A leucine next to the C terminus of the target, the CRP-like protein Clp from Xanthomonadaceae, marks a site where two loops of a 126-residue nanobody, CDR1 and CDR3, meet. All structures and binding effects here are computed predictions, not experimental findings.

Target: MRNADNVNTSHTGGSKDSGSQPVDHRHQGNRILEAKQSGVIPDELLAQLAARGQTRAYAKNEQLIAEGEVSDTLFVLVAGQCKVFTQDERGRELVYNVLKPGELFGELLLDGGVRSASVRATTQVECILIDQALARSMIQSFPAFAELLIFKLIERVRHSTQLIRGLALTDVFARTVALLEREAVVEEGTRVIPAALTQQEIANRVGATREMINHVVGNLVADGFLVRDGRRRFSITRPLPRLG

Starting nanobody: EVQLVESGGGVVQPGGSLRLSCAASGFAFRYFAMYWYRQAAGIERELIASISNSGDTDYVDSVKGRFTISRDNSENTMYLQMNSLRAEDTGLYYCAKAKLPLAPPGGVGLSDIGVWGQGTLVTVSS

Here is the predicted structure of the unmutated complex.
């Protein structure tokens, strides 16, 4: 299970900004744009959250979120560090990420879903707690807060989309290699792919697009695993690789 | 078996340079994003640089302009060129391989890492 968007590691493009001078219009507009790009909450929104939310301290090793808990609380880490993790049935922890000050975490899901991972303080920690009512109020009163959430969600969707592409390649690569090795025939000590097994036929039998097969086969050729046998066939020069 | 072997760490004065290498084996290197993590004493590992399978890069702000990640798919090797080193750059540097192919360079969490190297120590001291 992936948890990166809940931990929003620091992409600090923050500049400043506007520290002293006459025609410096760096202030709210520019900082909000930088925060939207980095996912870090700008100071002016943090001040509004601190004024309206509850600040709570957590001791080292105290749990902030329990996996499986029904909760609608969103957190902003103000000081200290937390880890995001899950446990197997034997109690072994898998740490997904470490949260740093300035990061928004927990699910802002207005639907009341369950927590998918646990969060524990690894130092003494201070957080601003944002319940559902406060989150809705901030969205209504501060369009910049809504924009920050939207950009965070857009980044999450883009990341998930690329991970889905990676899963598809993993499956297609394995099926293609298995097919090539199964269909190869030995001719004069060389394993040769029959001419009838065209890239289109491979795509049909693997259940993938011609484009994906073209990329997989082309890279096997570029990496020296396949070599053209004249104009019509490939030869397997060494055991075909596992993707990884 | 998938293996990542770092090298190039050492002791260097502030302002100096080092080049780290990560030799990869046991998987189709060209398809995977690769990462450099840094661990200072008493702190969890932090991502400092990433490079996608297609060569797109991302860096944490503290190293932008000073560090350069690169890869050579023909040698199955990733590099980190570190210039203008500072005392706060001292730590154990780990090479990491993405769990899934075609991972993007940004938005990386620890659950996205498939394999870690053993690390190479970089000490920046006068």
């Amino acid at each position: 299970m992936r948890n990166a968007d809940n931990v929003n590691t620091s992409h600090t493009g923050g500049s400043k900004d506007s520290g002293s001078q006459p025609v410096d219009h760096r202030h709210q507009g520019n900082r909000i744009l930088e925060a939207k790009q980095s996912g870090v909450i700008p100071d002016e929104l943090l001040a509004q959250l601190a004024a309206r939310g509850q600040t709570r301290a957590y001791a080292k090793n105290e749990q902030l979120i329990a996996e499986g808990e029904v909760s609608d609380t969103l957190f902003v880490l103000v000081a200290g560090q937390c880890k995001v993790f899950t446990q197997d049935e034997r109690g072994r922890e898998l740490v997904y990420n470490v949260l740093k000050p300035g990061e928004l975490f927990g699910e802002l899901l207005l639907d009341g879903g369950v927590r998918s991972a646990s969060v524990r303080a690894t130092t003494q920690v201070e957080c601003i707690l944002i319940d559902q009512a406060l989150a809705r109020s901030m969205i209504q009163s501060f369009p910049a807060f809504a924009e920050l959430l939207i950009f965070k969600l857009i980044e999450r969707v883009r990341h998930s989309t690329q991970l889905i592409r990676g899963l598809a390649l993993t499956d297609v690569f394995a099926r293609t290699v298995a097919l090539l090795e199964r269909e190869a025939v030995v001719e004069e000590g060389t394993r040769v792919i029959p001419a009838a097994l065209t890239q289109q036929e491979i795509a049909n039998r693997v259940g993938a697009t011609r484009e994906m097969i073209n990329h997989v086969v082309g890279n096997l050729v570029a990496d020296g695993f396949l070599v053209r046998d004249g104009r019509r066939r490939f030869s397997i020069t060494r055991p075909l690789p596992r993707l990884g | 078996e998938v293996q990542l072997v770092e090298s190039g760490g050492g002791v260097v004065q502030p302002g100096g340079s080092l080049r780290l290498s990560c030799a990869a084996s046991g998987f189709a290197f060209r398809y995977f994003a690769m990462y450099w993590y840094r661990q200072a004493a008493g702190i969890e590992r932090e991502l400092i640089a990433s490079i996608s399978n297609s060569g797109d890069t991302d860096y944490v702000d503290s190293v932008k302009g000073r560090f350069t990640i690169s890869r050579d798919n023909s040698e199955n090797t990733m590099y980190l060129q570190m210039n203008s080193l500072r005392a706060e750059d001292t730590g154990l540097y780990y090479c990491a391989k993405a769990k899934l192919p075609l991972a993007p360079p940004g938005g990386v969490g620890l659950s996205d890492i498939g394999v870690w190297g053993q690390g190479t120590l970089v000490t920046v001291s006068s």

Numbering is sequential along each chain rather than by an antibody scheme. That leucine, target L243, touches binder A28, Y31 and F32 in CDR1 and P101 in CDR3. From there, CDR3 follows a target helix toward the strand carrying target V95 and Y96. Each mutant is made from, and compared with, the parent, meaning the best design so far. All mutations are in the binder.

## Y31T+F32L

In CDR1, Y31 lies against target L169, F173 and L243 and hydrogen-bonds to N219, while F32 touches target L243 and G244. Predicted binding strength for Y31T+F32L is lower than for the parent. No reliable pose emerges. Removing both rings may leave too little nonpolar contact.

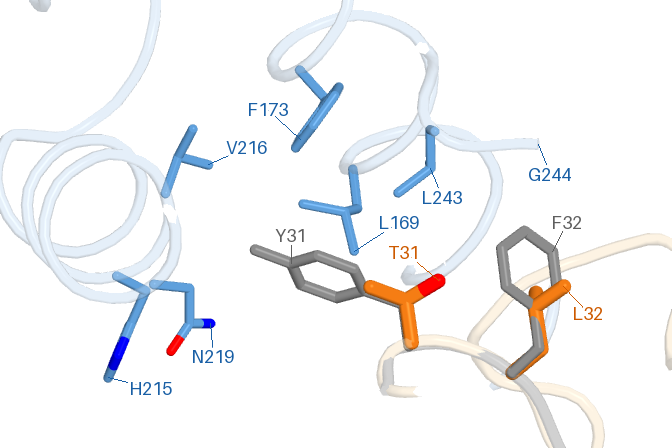
Y31T+F32L on the parent's pose near target F173, N219 and L243, with old side chains gray, new ones orange and target residues blue. These views use one predicted model apiece and draw its polar contacts as dashes; the text counts only contacts that most of the models share.

## L110D

L110, in CDR3, rests on target V95. L110D is predicted to leave binding about unchanged, and the parent stays. The aspartate only grazes V95, the pose shifts, and binder S111 leaves target Y96, suggesting that these strand contacts contribute little at this stage.

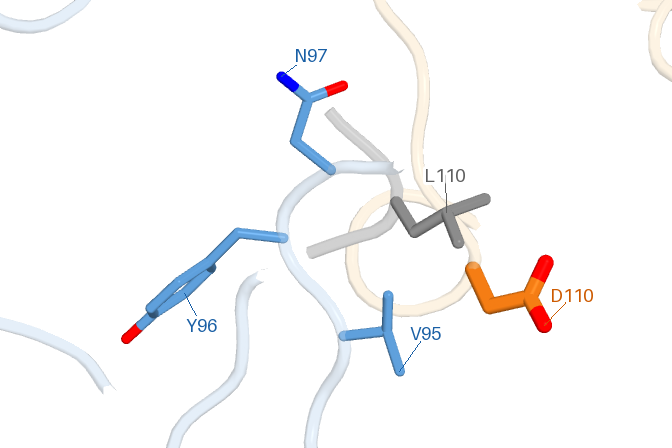
L110D beside target V95, Y96 and N97.

## Y31L+L110F

This mutant changes both Y31, at the patch around target F173 and N219, and L110, on target V95. The modelled interface binds worse. The binder cannot be placed with confidence, so contacts do not show which mutation is responsible.

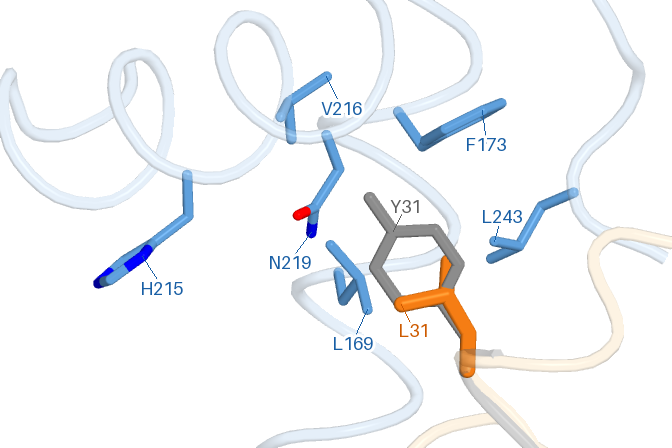
Y31L on the parent's pose near target L169, F173 and N219.

## Y31T+G107K+G109L

Y31 gives up its ring beside target F173, and two CDR3 glycines gain side chains: G107, which skims target H159, and G109, which skims target Y96 and N97. In the model, Y31T+G107K+G109L binds more tightly, and it becomes the parent.

In a shifted pose, T31 keeps the hydrogen bond to target N219 and the contact with L243. K107 forms a salt bridge with target E155 and a hydrogen bond to the backbone of target S38, while L109 meets target N97. The new CDR3 contacts plausibly outweigh the lost ring, though no mutation is isolated.

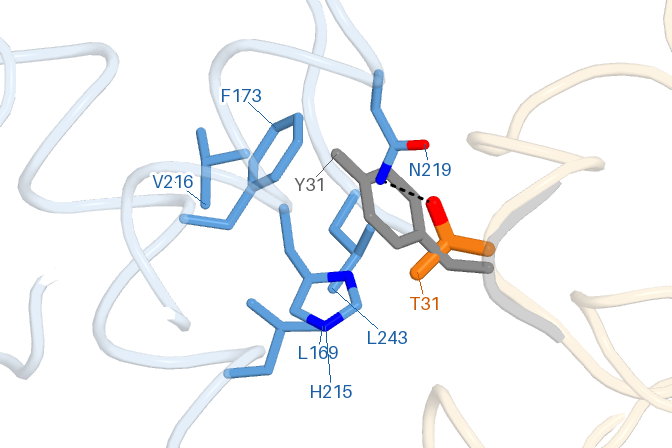
Y31T near target F173, N219 and L243.

## L110S+D112L

L110 now touches target V95 and shares a backbone hydrogen bond with Y96, while nearby binder D112 hydrogen-bonds to target H159. L110S+D112L is expected to bind far less avidly than the parent. No dependable pose results. Serine offers the strand less nonpolar surface and leucine cannot accept a side-chain hydrogen bond, so either could matter.

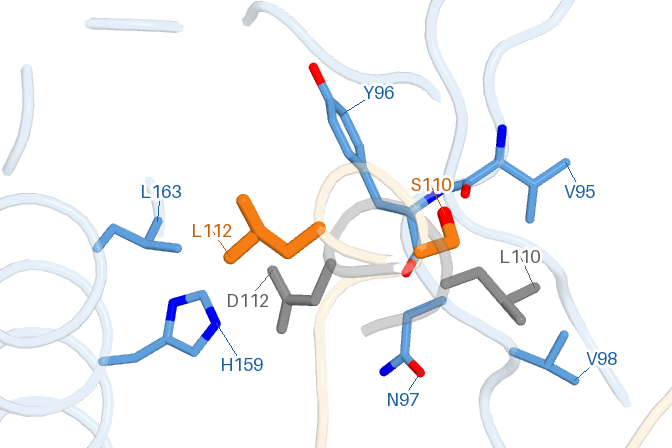
L110S+D112L on the parent's pose near target V95, Y96 and H159.

## T31H+K97L

T31 hydrogen-bonds to target N219, and K97, at the base of CDR3, to the backbone of target G244. Computed binding strength for T31H+K97L is far lower than for the parent. The pose is uncertain. Histidine may fit poorly, or the target's C terminus may favor a positive neighbor.

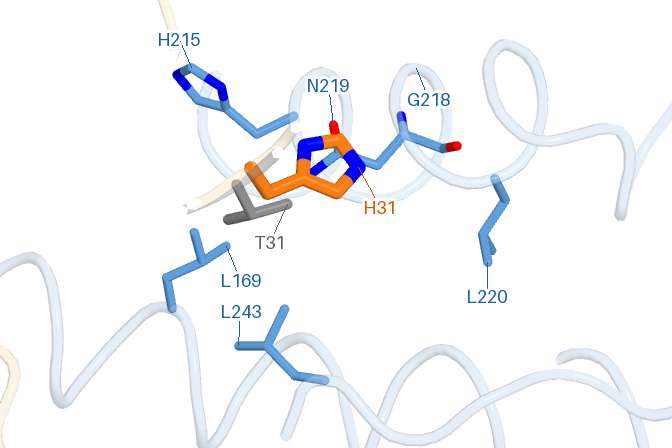
T31H on the parent's pose near target H215, N219 and L243.

## L109W+L110M

Both leucines face the target strand, L109 at N97 and L110 at V95 and Y96. L109W+L110M is predicted to make a better binder, and both mutations carry forward.

W109 spans target Y96, N97 and H159. M110 keeps the leucine's contacts and adds target N97, and binder S111 gains a backbone hydrogen bond with target V95. A broad ring and a flexible nonpolar chain may together seat the loop more closely along the strand.

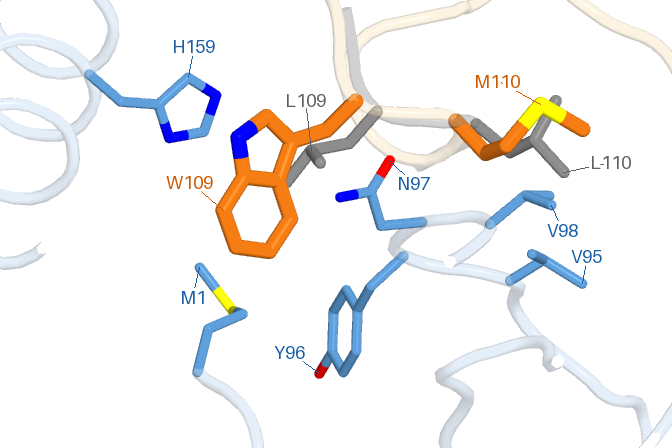
L109W+L110M beside target V95, Y96, N97 and H159.

## P101V

P101 sits against target G166, L169 and L243. Taken alone, P101V is predicted to bind far less tightly than the parent. It has no trustworthy pose. Valine is also nonpolar, so the loss probably reflects proline's shape or its restraint of the loop backbone.

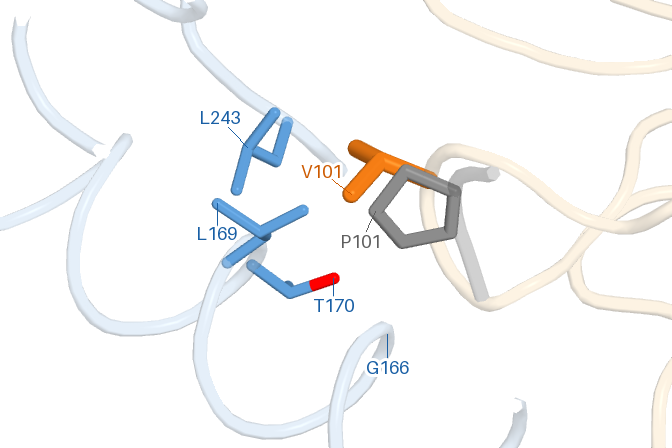
P101V near target G166, L169 and L243.

## T31L

T31 touches target L243 and hydrogen-bonds to N219. The T31L mutant is expected to bind far more avidly, and it becomes the parent.

Leucine gives up the hydrogen bond but touches target F173 as well as N219 and L243. Elsewhere, packing is lost between binder R30 and target D223, and between binder W109 and target N97. Covering this largely nonpolar patch appears to be worth more than threonine's polar bond.

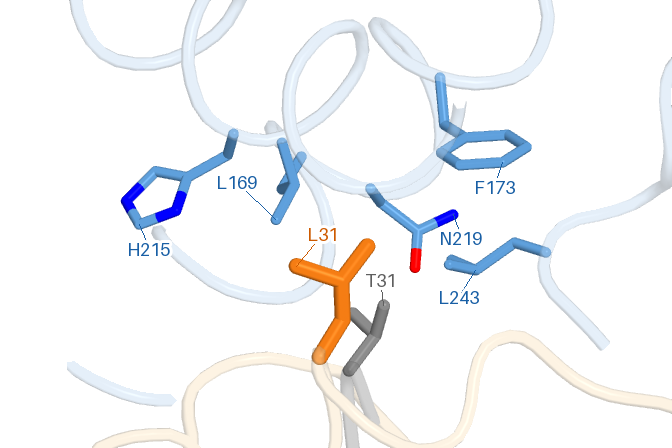
T31L near target F173, N219 and L243.

## P101Q

Glutamine replaces the proline lodged against target G166, L169 and L243. Modelled binding strength for P101Q is far below the parent's. No pose is well defined. A long polar side chain probably suits neither the close approach to the helix nor the flanking leucines, and it lacks proline's rigidity.

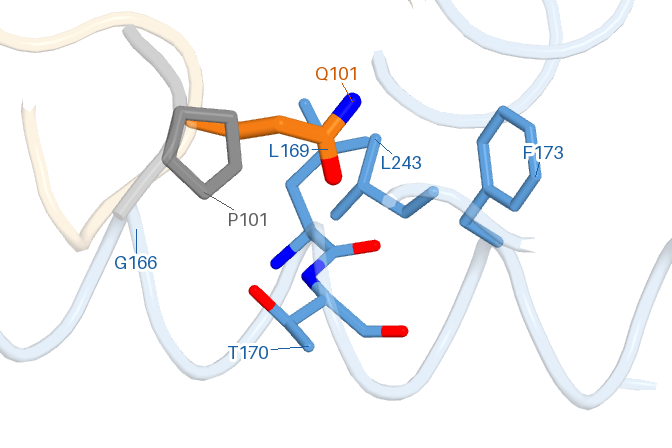
P101Q on the parent's pose near target G166, L169 and L243.

## L31Y+L100Y

L31 contacts target F173, N219 and L243, and L100, in CDR3, contacts target L163, G166 and L167. L31Y+L100Y is predicted to make a much poorer binder.

Y31 regains target L169 and the hydrogen bond to N219, while Y100 loses target G166. Binder F32 gains target G244, but binder F27, R30 and L102 lose target G244, A222 and H215, respectively. The bulkier rings may disturb how both loops sit, though their effects cannot be separated.

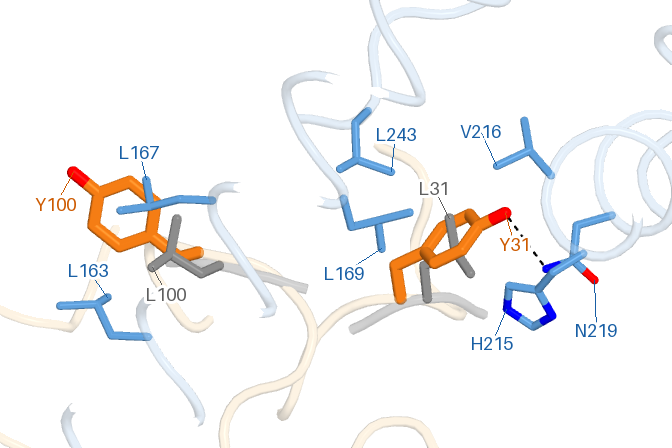
L31Y+L100Y near target L163, L167, N219 and L243.

## V108N

V108, in CDR3, only brushes target N97. With V108N, the computed interface binds worse. The asparagine finds no lasting partner and the pose shifts: M110 reaches target Q162 and L163, but L100 leaves target L163 and G166, and K107 loses its salt bridge to target E155. Valine may therefore help indirectly, by shaping the loop.

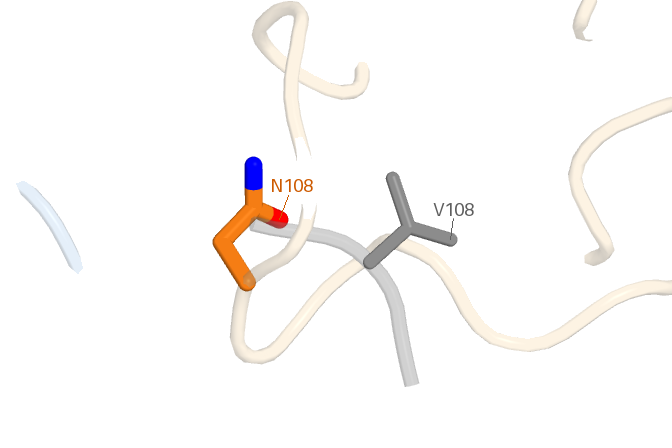
V108N, with the parent laid onto the mutant's pose.

## P101A

Alanine takes the proline's place against target G166, L169 and L243. On its own, P101A is predicted to bind much less tightly than the parent. Its placement is unreliable. Since even a small side chain fares badly, crowding alone is an unlikely explanation, which points again to the proline ring.

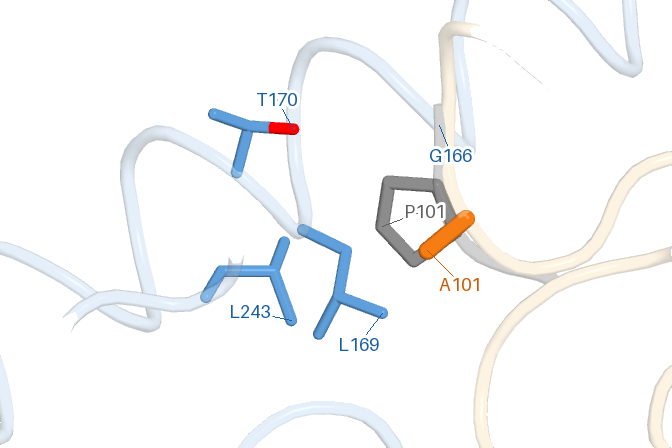
P101A near target G166, L169 and L243.

## F27G+W109K

F27, in CDR1, touches target G244, and W109 rests on target H159. F27G+W109K is expected to bind far less avidly than the parent. No clear pose emerges. Glycine may loosen CDR1, and lysine lacks tryptophan's flat face, but neither is tested alone.

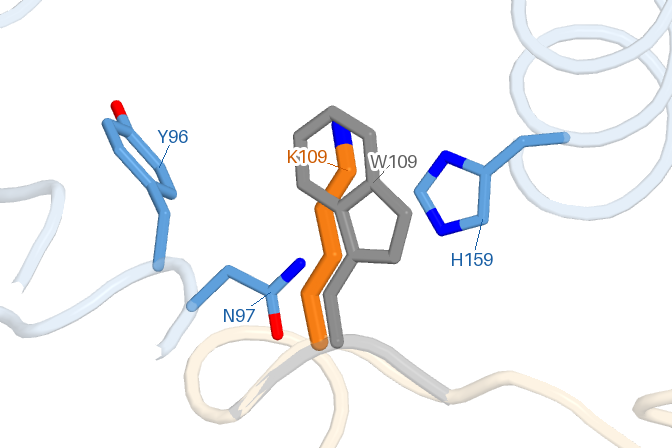
W109K on the parent's pose near target Y96, N97 and H159.

## D112P

D112 lies against target H159 and hydrogen-bonds to it. Predicted binding strength for D112P is far lower than for the parent. The pose is unresolved. Like the earlier leucine, proline removes the hydrogen-bonding carboxylate, and it may also bend the adjoining backbone that pairs with the target strand.

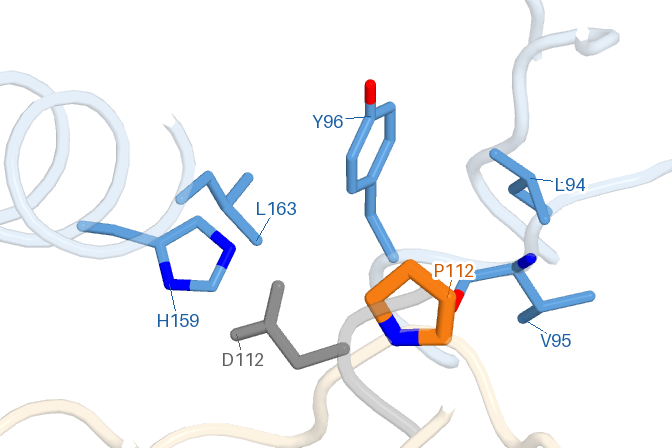
D112P near target V95, Y96 and H159.

## P101Q+P104Y+M110D

Within CDR3, P101 touches target G166, L169 and L243, P104 touches target Q162, and M110 lies along target V95 to N97. P101Q+P104Y+M110D is predicted to leave a far poorer binder. It yields no credible pose. P101Q alone causes a large loss, so this says little about the other two.

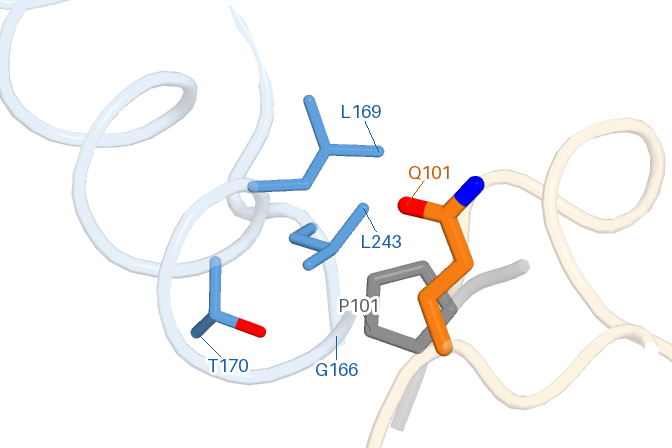
P101Q on the parent's pose near target G166, L169 and T170.

## L102G+K107R

L102 contacts target R165, L169 and H215, and K107 pairs with target E155. For L102G+K107R, the modelled interface binds far worse. The binder has no settled position. Arginine keeps the charge, making the missing leucine side chain the likelier cause, though that is untested.

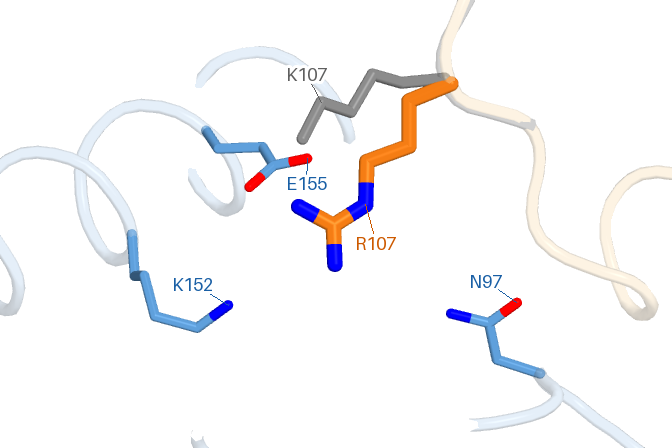
K107R on the parent's pose near target N97, K152 and E155.

## The best design and what the target favors

The best design is the parent established by T31L. It differs from the start by Y31L+G107K+G109W+L110M and is predicted to bind far better, with a confidently modelled interface.

Final nanobody: EVQLVESGGGVVQPGGSLRLSCAASGFAFRLFAMYWYRQAAGIERELIASISNSGDTDYVDSVKGRFTISRDNSENTMYLQMNSLRAEDTGLYYCAKAKLPLAPPGKVWMSDIGVWGQGTLVTVSS

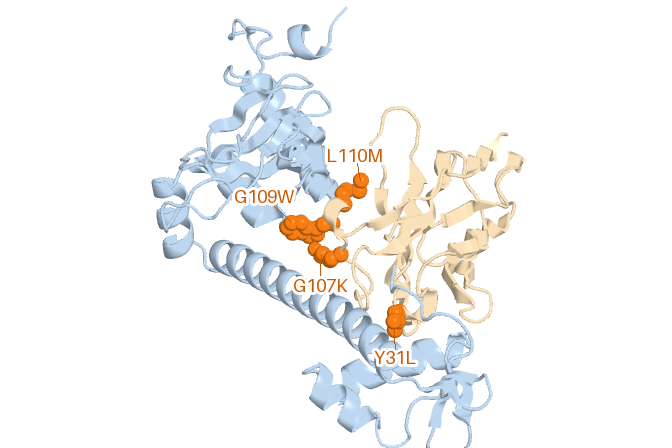
The final complex, with the target pale blue, the binder pale orange and side chains that differ from the start as orange spheres.

The predictions favor a nonpolar core around target L243 and the adjacent helix. The clearest preferences are leucine over threonine at binder position 31, and proline over valine, glutamine or alanine at 101. Leucines at 100 and 102 complete this core, although their support comes from combined mutations.

Further along CDR3, the favored design has lysine at 107 facing target E155, valine rather than asparagine at 108, and tryptophan at 109 and aspartate at 112 against target H159. Binder M110 and S111 pair their backbones with the target strand, while framework E44 and E46 meet target V98 and K100.

The predictions argue most directly against replacing binder P101 or putting proline at 112. Less directly, they disfavor tyrosines at both 31 and 100, glycine in place of nonpolar contact residues, and leucine in place of the hydrogen-bonding binder residues K97 and D112.